# A minibinder against a bacterial MmcQ/YjbR family protein

The target is a bacterial DNA-binding protein of the MmcQ/YjbR family.

Target sequence: MDDVQLERVRRLCLRFPEAWEKLSHGEPNFFTGKRVFTSFAGQYHEEGRAAIWVPAPPGDQEFLIEHQPEVFFKPPYVGHRGWVGIELERIDVEDLSDHIETAWRMIATKKLQKSYDLGEE

Starting minibinder: MSKKEMLRAWMKALMKLRHRLKRIGDKILGNGDDDDPDADNTPLGKLITATINAIMAAARQRFLQIIAAL

Here is the predicted structure of the unmutated complex.
Amino acid sequence: MDDVQLERVRRLCLRFPEAWEKLSHGEPNFFTGKRVFTSFAGQYHEEGRAAIWVPAPPGDQEFLIEHQPEVFFKPPYVGHRGWVGIELERIDVEDLSDHIETAWRMIATKKLQKSYDLGEE
Amino acid sequence: MSKKEMLRAWMKALMKLRHRLKRIGDKILGNGDDDDPDADNTPLGKLITATINAIMAAARQRFLQIIAAL
Repeated sequence: MDDVQLERVRRLCLRFPEAWEKLSHGEPNFFTGKRVFTSFAGQYHEEGRAAIWVPAPPGDQEFLIEHQPEVFFKPPYVGHRGWVGIELERIDVEDLSDHIETAWRMIATKKLQKSYDLGEE
Repeated sequence: MSKKEMLRAWMKALMKLRHRLKRIGDKILGNGDDDDPDADNTPLGKLITATINAIMAAARQRFLQIIAAL
């Protein structure tokens, strides 16, 4: 159900500094400051299964899809830029959290990342 | 340990390695509290980024070799 998965994603995304949520093209998107780091794809994905799209470091999209194709896919529109789609029904919360944090660290300013790291100490 | 569990453990290790390399790169660039988004676009920033990407590609390849040997 989309609300359960959306709440899961909200919890994981909104913990970051300056994180906030905005509807874009009918789907929630999560920003850190002025930059998006996670897009929710609840109604866009085939068969209505909930997914997110996140930026991934170079090489990771292909690696993830090759080794866990039941979880990871190439999303439309942004997949050519190396973003990866994640099937929310098929990933545990710990792995999902790790991918979201990786995406956030690619996008967030150095200041925000340092602020976050000091809070973890 | 199953092949799937080994792959997941390696993926987590690779994510942590990349995070550590990024922090080292930021220290080299002097980007501590700097809000300058252009630091990575300098010639030195691009070299550091390319070096990190090469290290990650090599690490993925070595992991694939280990898995193939099992």

All structures and binding changes described here are computational predictions, not experimental observations.

## The binder's loop and first helix

The first candidate changes Asp34 to Glu in the binder's loop, where the aspartate only grazes target Lys110 and Lys111. The binder with this edit is predicted to roughly match the starting design, which remains the baseline, the best design so far. Glu34 just brushes Lys110, so a longer reach with the same charge seems to add little.

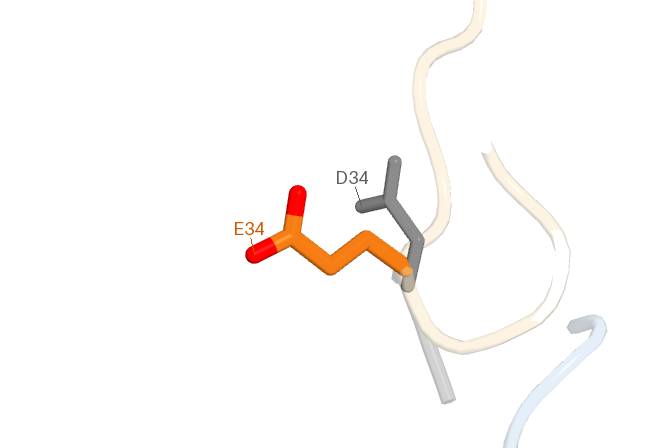
Binder Asp34 to Glu, with the old side chain in gray and the new in orange; target residues, blue in these close-ups, are too distant to be drawn here. Here and below, any dashes link polar atoms that lie close in one sampled model; the text follows the consensus of the predictions, so the two can differ.

On the first helix, binder Met11 lies against target Phe63, Leu64 and Gln68, and the edit is Met11 to Val. In this variant the modelled interaction is preserved, and the baseline keeps methionine. The shorter valine reaches only Leu64, which suggests that methionine's other contacts are dispensable.

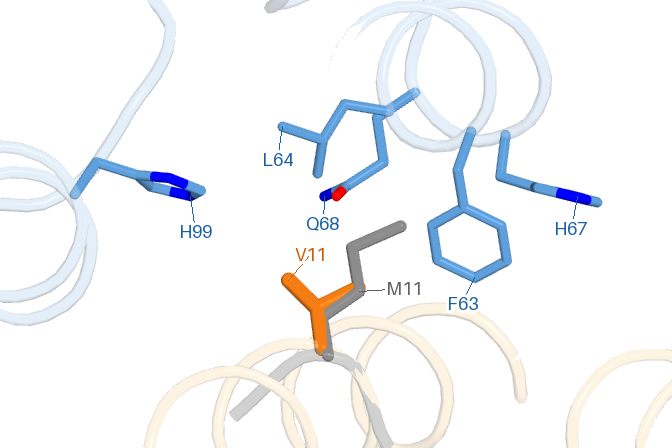
Binder Met11 to Val, with target Phe63, Leu64, His67, Gln68 and His99.

## The target surface around Pro58 and Asp60

Next comes Arg60 to Val on the binder's second helix. The arginine hydrogen-bonds to the backbone of target Pro58, rests against Gly59 and Phe63, and forms a salt bridge with Asp60. The edit is expected to lower affinity and is set aside. The variant cannot be placed reliably on the target, but valine has neither a charge nor a side-chain hydrogen-bond donor, a likely source of the loss.

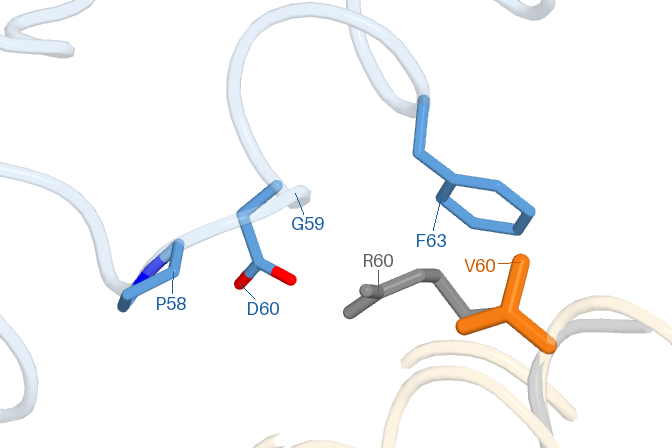
Binder Arg60 to Val, overlaid on the baseline's pose, with target Pro58, Gly59, Asp60 and Phe63.

Arg60 to Gly removes that same binder side chain from its site beside target Pro58 and Asp60. Introduced into the baseline, it produces a predicted loss in binding, so arginine stays. Again the bound arrangement is uncertain. Glycine may loosen the helix, but the simplest explanation covering valine too is the loss of arginine's contacts.

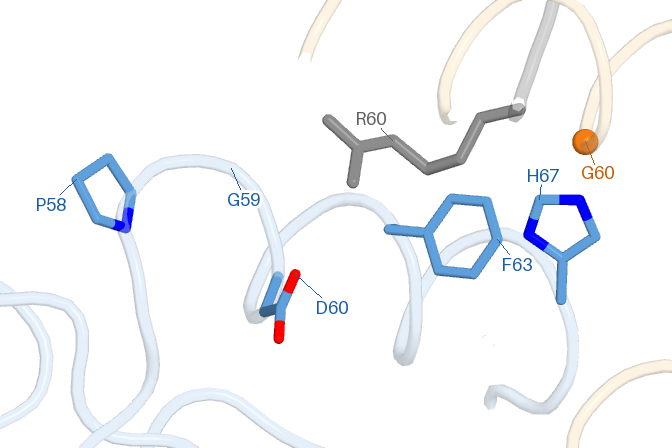
Binder Arg60 to Gly, with target Pro58, Gly59, Asp60, Phe63 and His67.

## The charged stretch from target Glu94 to Lys114

Binder His19, on the first helix, leans on target Arg105, and this candidate changes His19 to Gln. Set side by side, variant and baseline are predicted to bind about equally, and histidine is retained. Glutamine still meets Arg105, while binder Met15 loses contact with target His99. The imidazole ring apparently offers nothing special here.

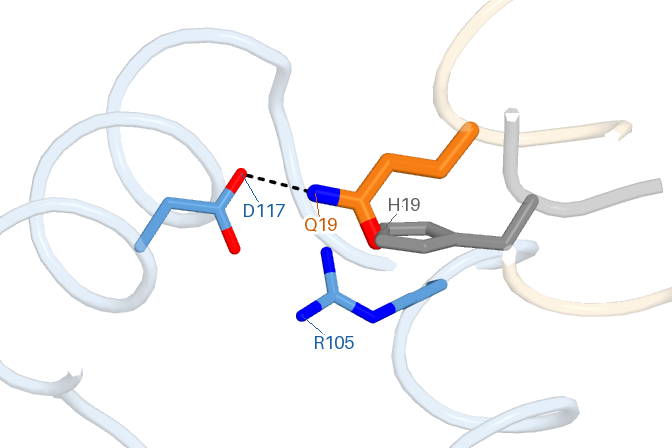
Binder His19 to Gln, with target Arg105 and Asp117.

Lys12 to Arg alters a first-helix residue of the binder that forms salt bridges with target Glu94, Asp95 and Asp98. Judged against the baseline, it confers no real change in computed binding and is not carried forward. Arginine pairs with Asp92, Glu94 and Asp95 and also lies against Glu94. Elsewhere, binder Lys16 pairs with target Asp98, and binder Arg23 with target Glu120. This acidic patch seems to accept either positive side chain, with no evident benefit from the added bridges.

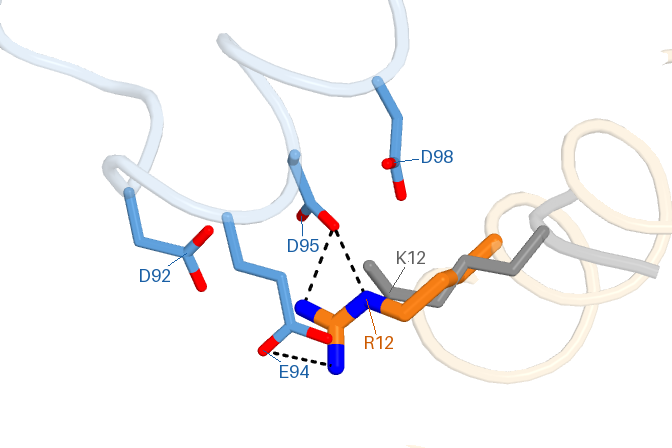
Binder Lys12 to Arg, with target Asp92, Glu94, Asp95 and Asp98.

In the binder's loop, Asp33 to Asn neutralizes a residue that touches target Lys114 and forms a salt bridge with it. The binder with Asn33 is predicted to be on a par with the baseline, which stands. Asparagine only skims target Lys111 and Lys114, and binder Arg60 loses its hydrogen bond to target Pro58. The loop's salt bridge probably contributes little, as is common where water competes for the charges.

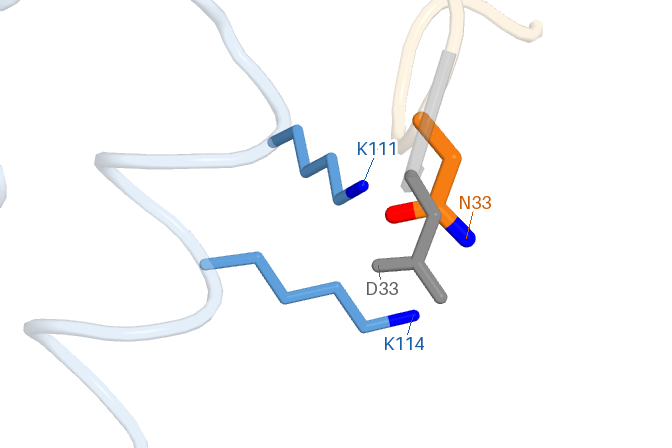
Binder Asp33 to Asn, with target Lys111 and Lys114.

His19 to Phe puts a nonpolar ring at the binder position that rests on target Arg105. In this variant the predicted interaction holds about steady, and the edit is not kept. Phenylalanine contacts both Thr102 and Arg105, while the salt bridges from binder Lys12 to target Asp95 and binder Asp40 to target Lys110 disappear. These changes may cancel, or each may simply matter little.

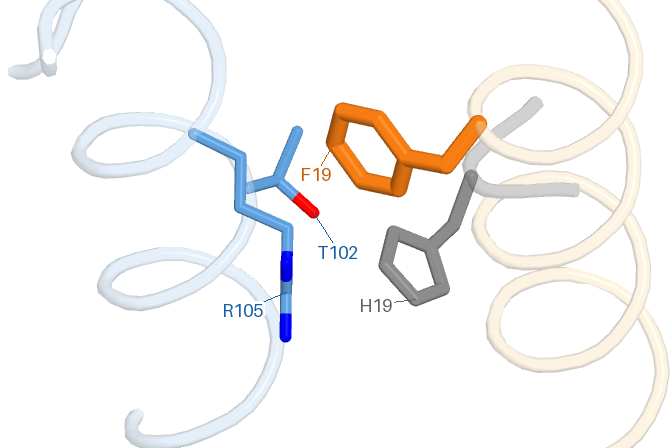
Binder His19 to Phe, with target Thr102 and Arg105.

## The target surface from Pro57 to Gln68

Binder Arg18, on the first helix, sits against target Pro57 and forms a salt bridge with Asp60. Changing Arg18 to Lys is expected to reduce affinity, so the baseline is unchanged. There is no dependable bound structure to inspect. Since lysine keeps the charge, the position probably needs arginine's reach or its flat guanidinium group.

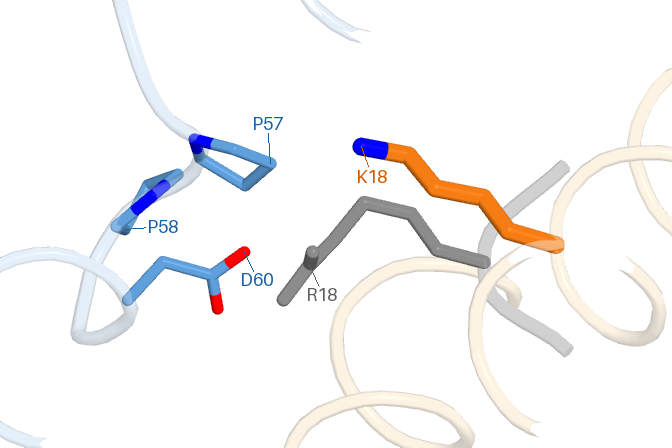
Binder Arg18 to Lys, with target Pro57, Pro58 and Asp60.

Near the start of the same helix, the edit Leu7 to Phe replaces a binder residue that contacts target His67. Introduced into the baseline, it produces a large gain in predicted binding, and this candidate becomes the new baseline. The ring settles against target Phe63, Leu64, His67 and Gln68. Nearby, target His67 gains contact with binder Phe63 and largely loses it with binder Leu64, while the bridge from binder Arg23 to target Asp117 is lost. The likely reason for the gain is that a broad aromatic side chain covers nonpolar surface that leucine could not reach.

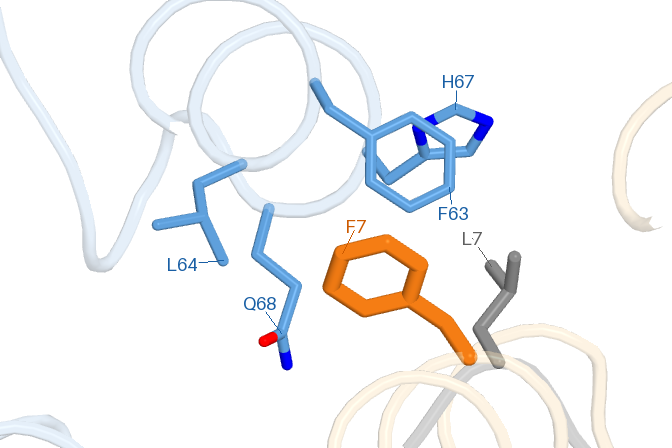
Binder Leu7 to Phe, with target Phe63, Leu64, His67 and Gln68.

With Phe7 in place, the next edit is binder Arg60 to Trp. The arginine still engages the target's Pro58 backbone, Gly59, Asp60 and Phe63. Of the two designs, the variant is predicted to bind far more weakly, and it is dropped. Its position on the target is unresolved. Taken with valine and glycine, this suggests that the site needs arginine's combination of length, charge and hydrogen bonding, which bulk cannot replace.

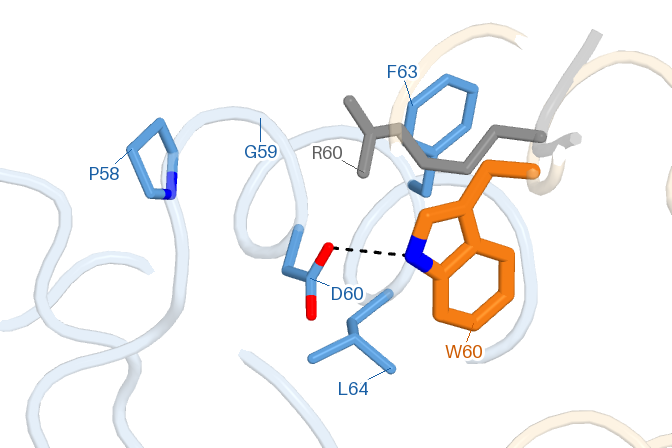
Binder Arg60 to Trp, with target Pro58, Gly59, Asp60, Phe63 and Leu64.

Asn53 to Gln adds a methylene to a residue on the binder's second helix that rests against target Pro58. Judged against the baseline, it confers greatly diminished predicted binding, and asparagine stays. Glutamine still touches Pro58, so the contacts do not explain the result.

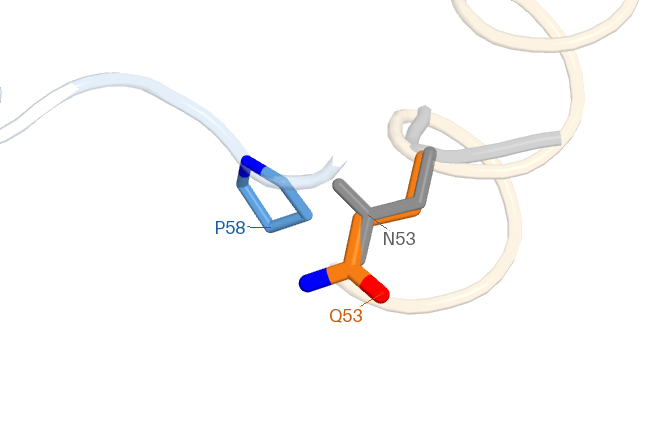
Binder Asn53 to Gln, with target Pro58.

Further along that helix, binder Leu64 now makes only glancing contact with target His67, and the edit is Leu64 to Arg. The binder with Arg64 is predicted to outbind the baseline and takes its place. The arginine lies along target Phe63 and Glu66 and forms a salt bridge with the latter. It plausibly suits the edge of a nonpolar patch, where its aliphatic stem can pack while its tip reaches an acid.

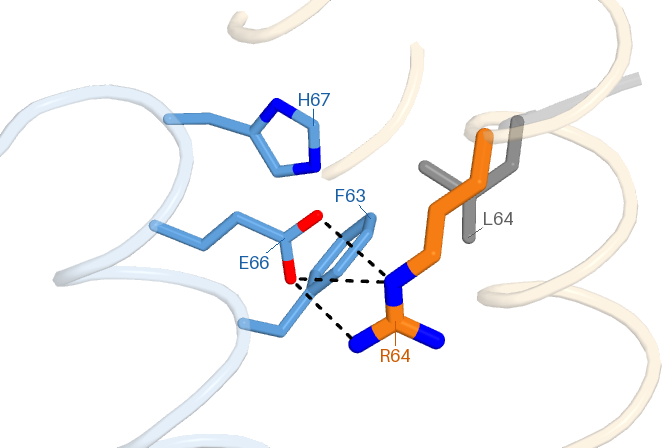
Binder Leu64 to Arg, with target Phe63, Glu66 and His67.

## The binder's loop beside target Lys110

On the baseline carrying Phe7 and Arg64, Asp34 to Ser replaces a binder loop residue that scarcely reaches target Lys110. In this variant the modelled interaction is strengthened, and the edit is carried forward. The backbone of Ser34 hydrogen-bonds to the backbone of target Lys110 and Lys111. Binder Asp35 shifts from target Thr109 to Lys111, and binder Pro37 meets target Arg35.

Because the new hydrogen bonds join main chains, serine's effect is probably indirect. A small, neutral residue may let this acidic loop adopt a closer-fitting shape than aspartate or glutamate allows.

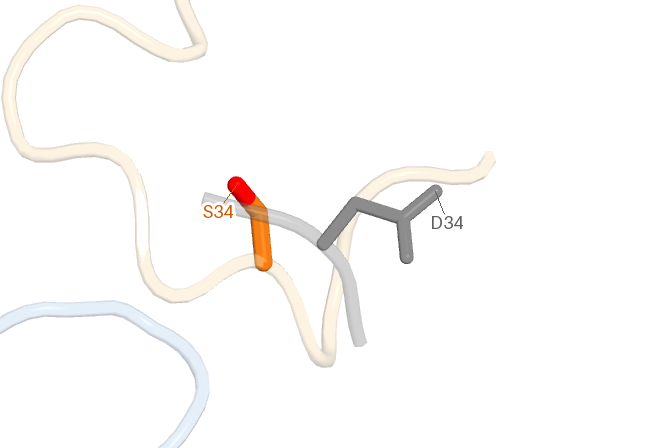
Binder Asp34 to Ser, with no target residue near enough to be drawn.

## The middle of the binder's first helix

His19 to Phe returns on the updated baseline, where the binder's histidine only brushes target Arg105 and Asp117. The edit is expected to leave affinity essentially intact and is not adopted. Phenylalanine makes fuller contact with Arg105, but together with the earlier substitutions, the result suggests that little depends on this packing.

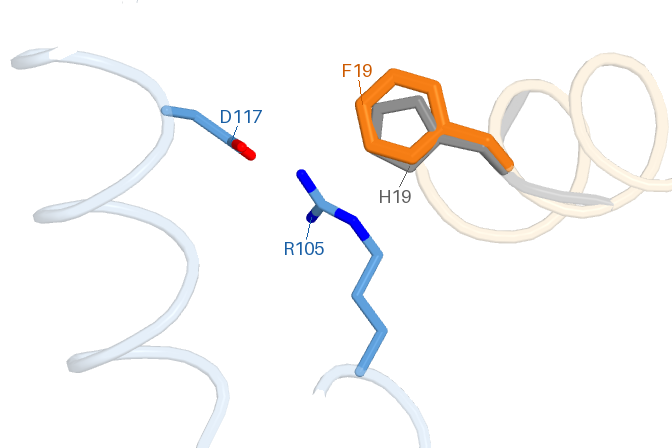
Binder His19 to Phe, with target Arg105 and Asp117.

Next door, the edit is binder Arg18 to Ile. In this baseline the arginine rests on target Pro57 without its earlier salt bridge to Asp60. Introducing isoleucine produces a large loss in predicted binding, so arginine is retained. No trustworthy placement emerges for the variant. Since neither lysine's charge nor isoleucine's nonpolar bulk substitutes, arginine's length and shape are probably what count.

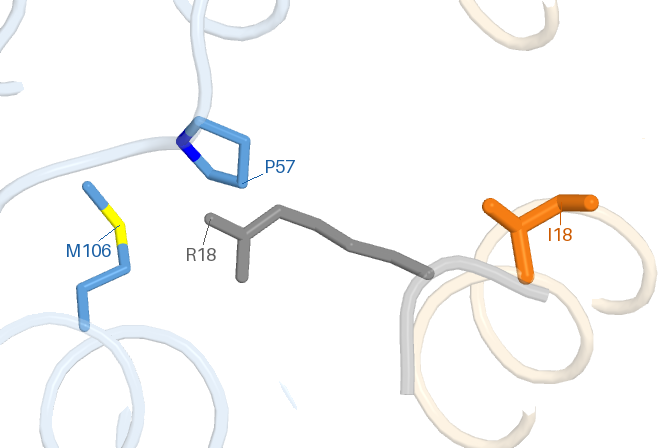
Binder Arg18 to Ile, with target Pro57 and Met106.

## The whole interface

The best design overall combines Leu7 to Phe, Asp34 to Ser and Leu64 to Arg. It is predicted to bind far better than the start, and its interface is modelled with confidence.

Final sequence: MSKKEMFRAWMKALMKLRHRLKRIGDKILGNGDSDDPDADNTPLGKLITATINAIMAAARQRFRQIIAAL

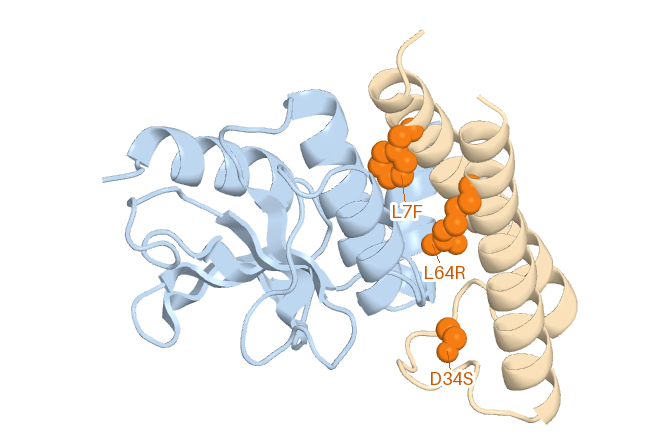
The final complex, with the target in pale blue, the binder in pale orange, and the altered side chains Phe7, Ser34 and Arg64 as orange spheres.

The predictions favor a binder that covers the patch around target Phe63, Leu64 and His67. An aromatic ring at binder position 7 gives the largest predicted gain, alongside packing from binder Trp10, Met11, Leu14 and Phe63. Arginine at binder position 64 extends that coverage to target Glu66. In the binder's loop, the preference is for a small, neutral serine at 34 over an acid, with the backbone meeting target Lys110 and Lys111.

Along target Pro57 to Asp60, the predictions favor keeping binder Arg18, Asn53 and Arg60. Replacing these is the thing to avoid, since even the conservative edits Arg18 to Lys and Asn53 to Gln lower computed binding. Binder positions 11, 12, 19 and 33 tolerate the substitutions tried without predicted benefit, though position 12, which faces the target's acidic patch, is tested only with a positive side chain.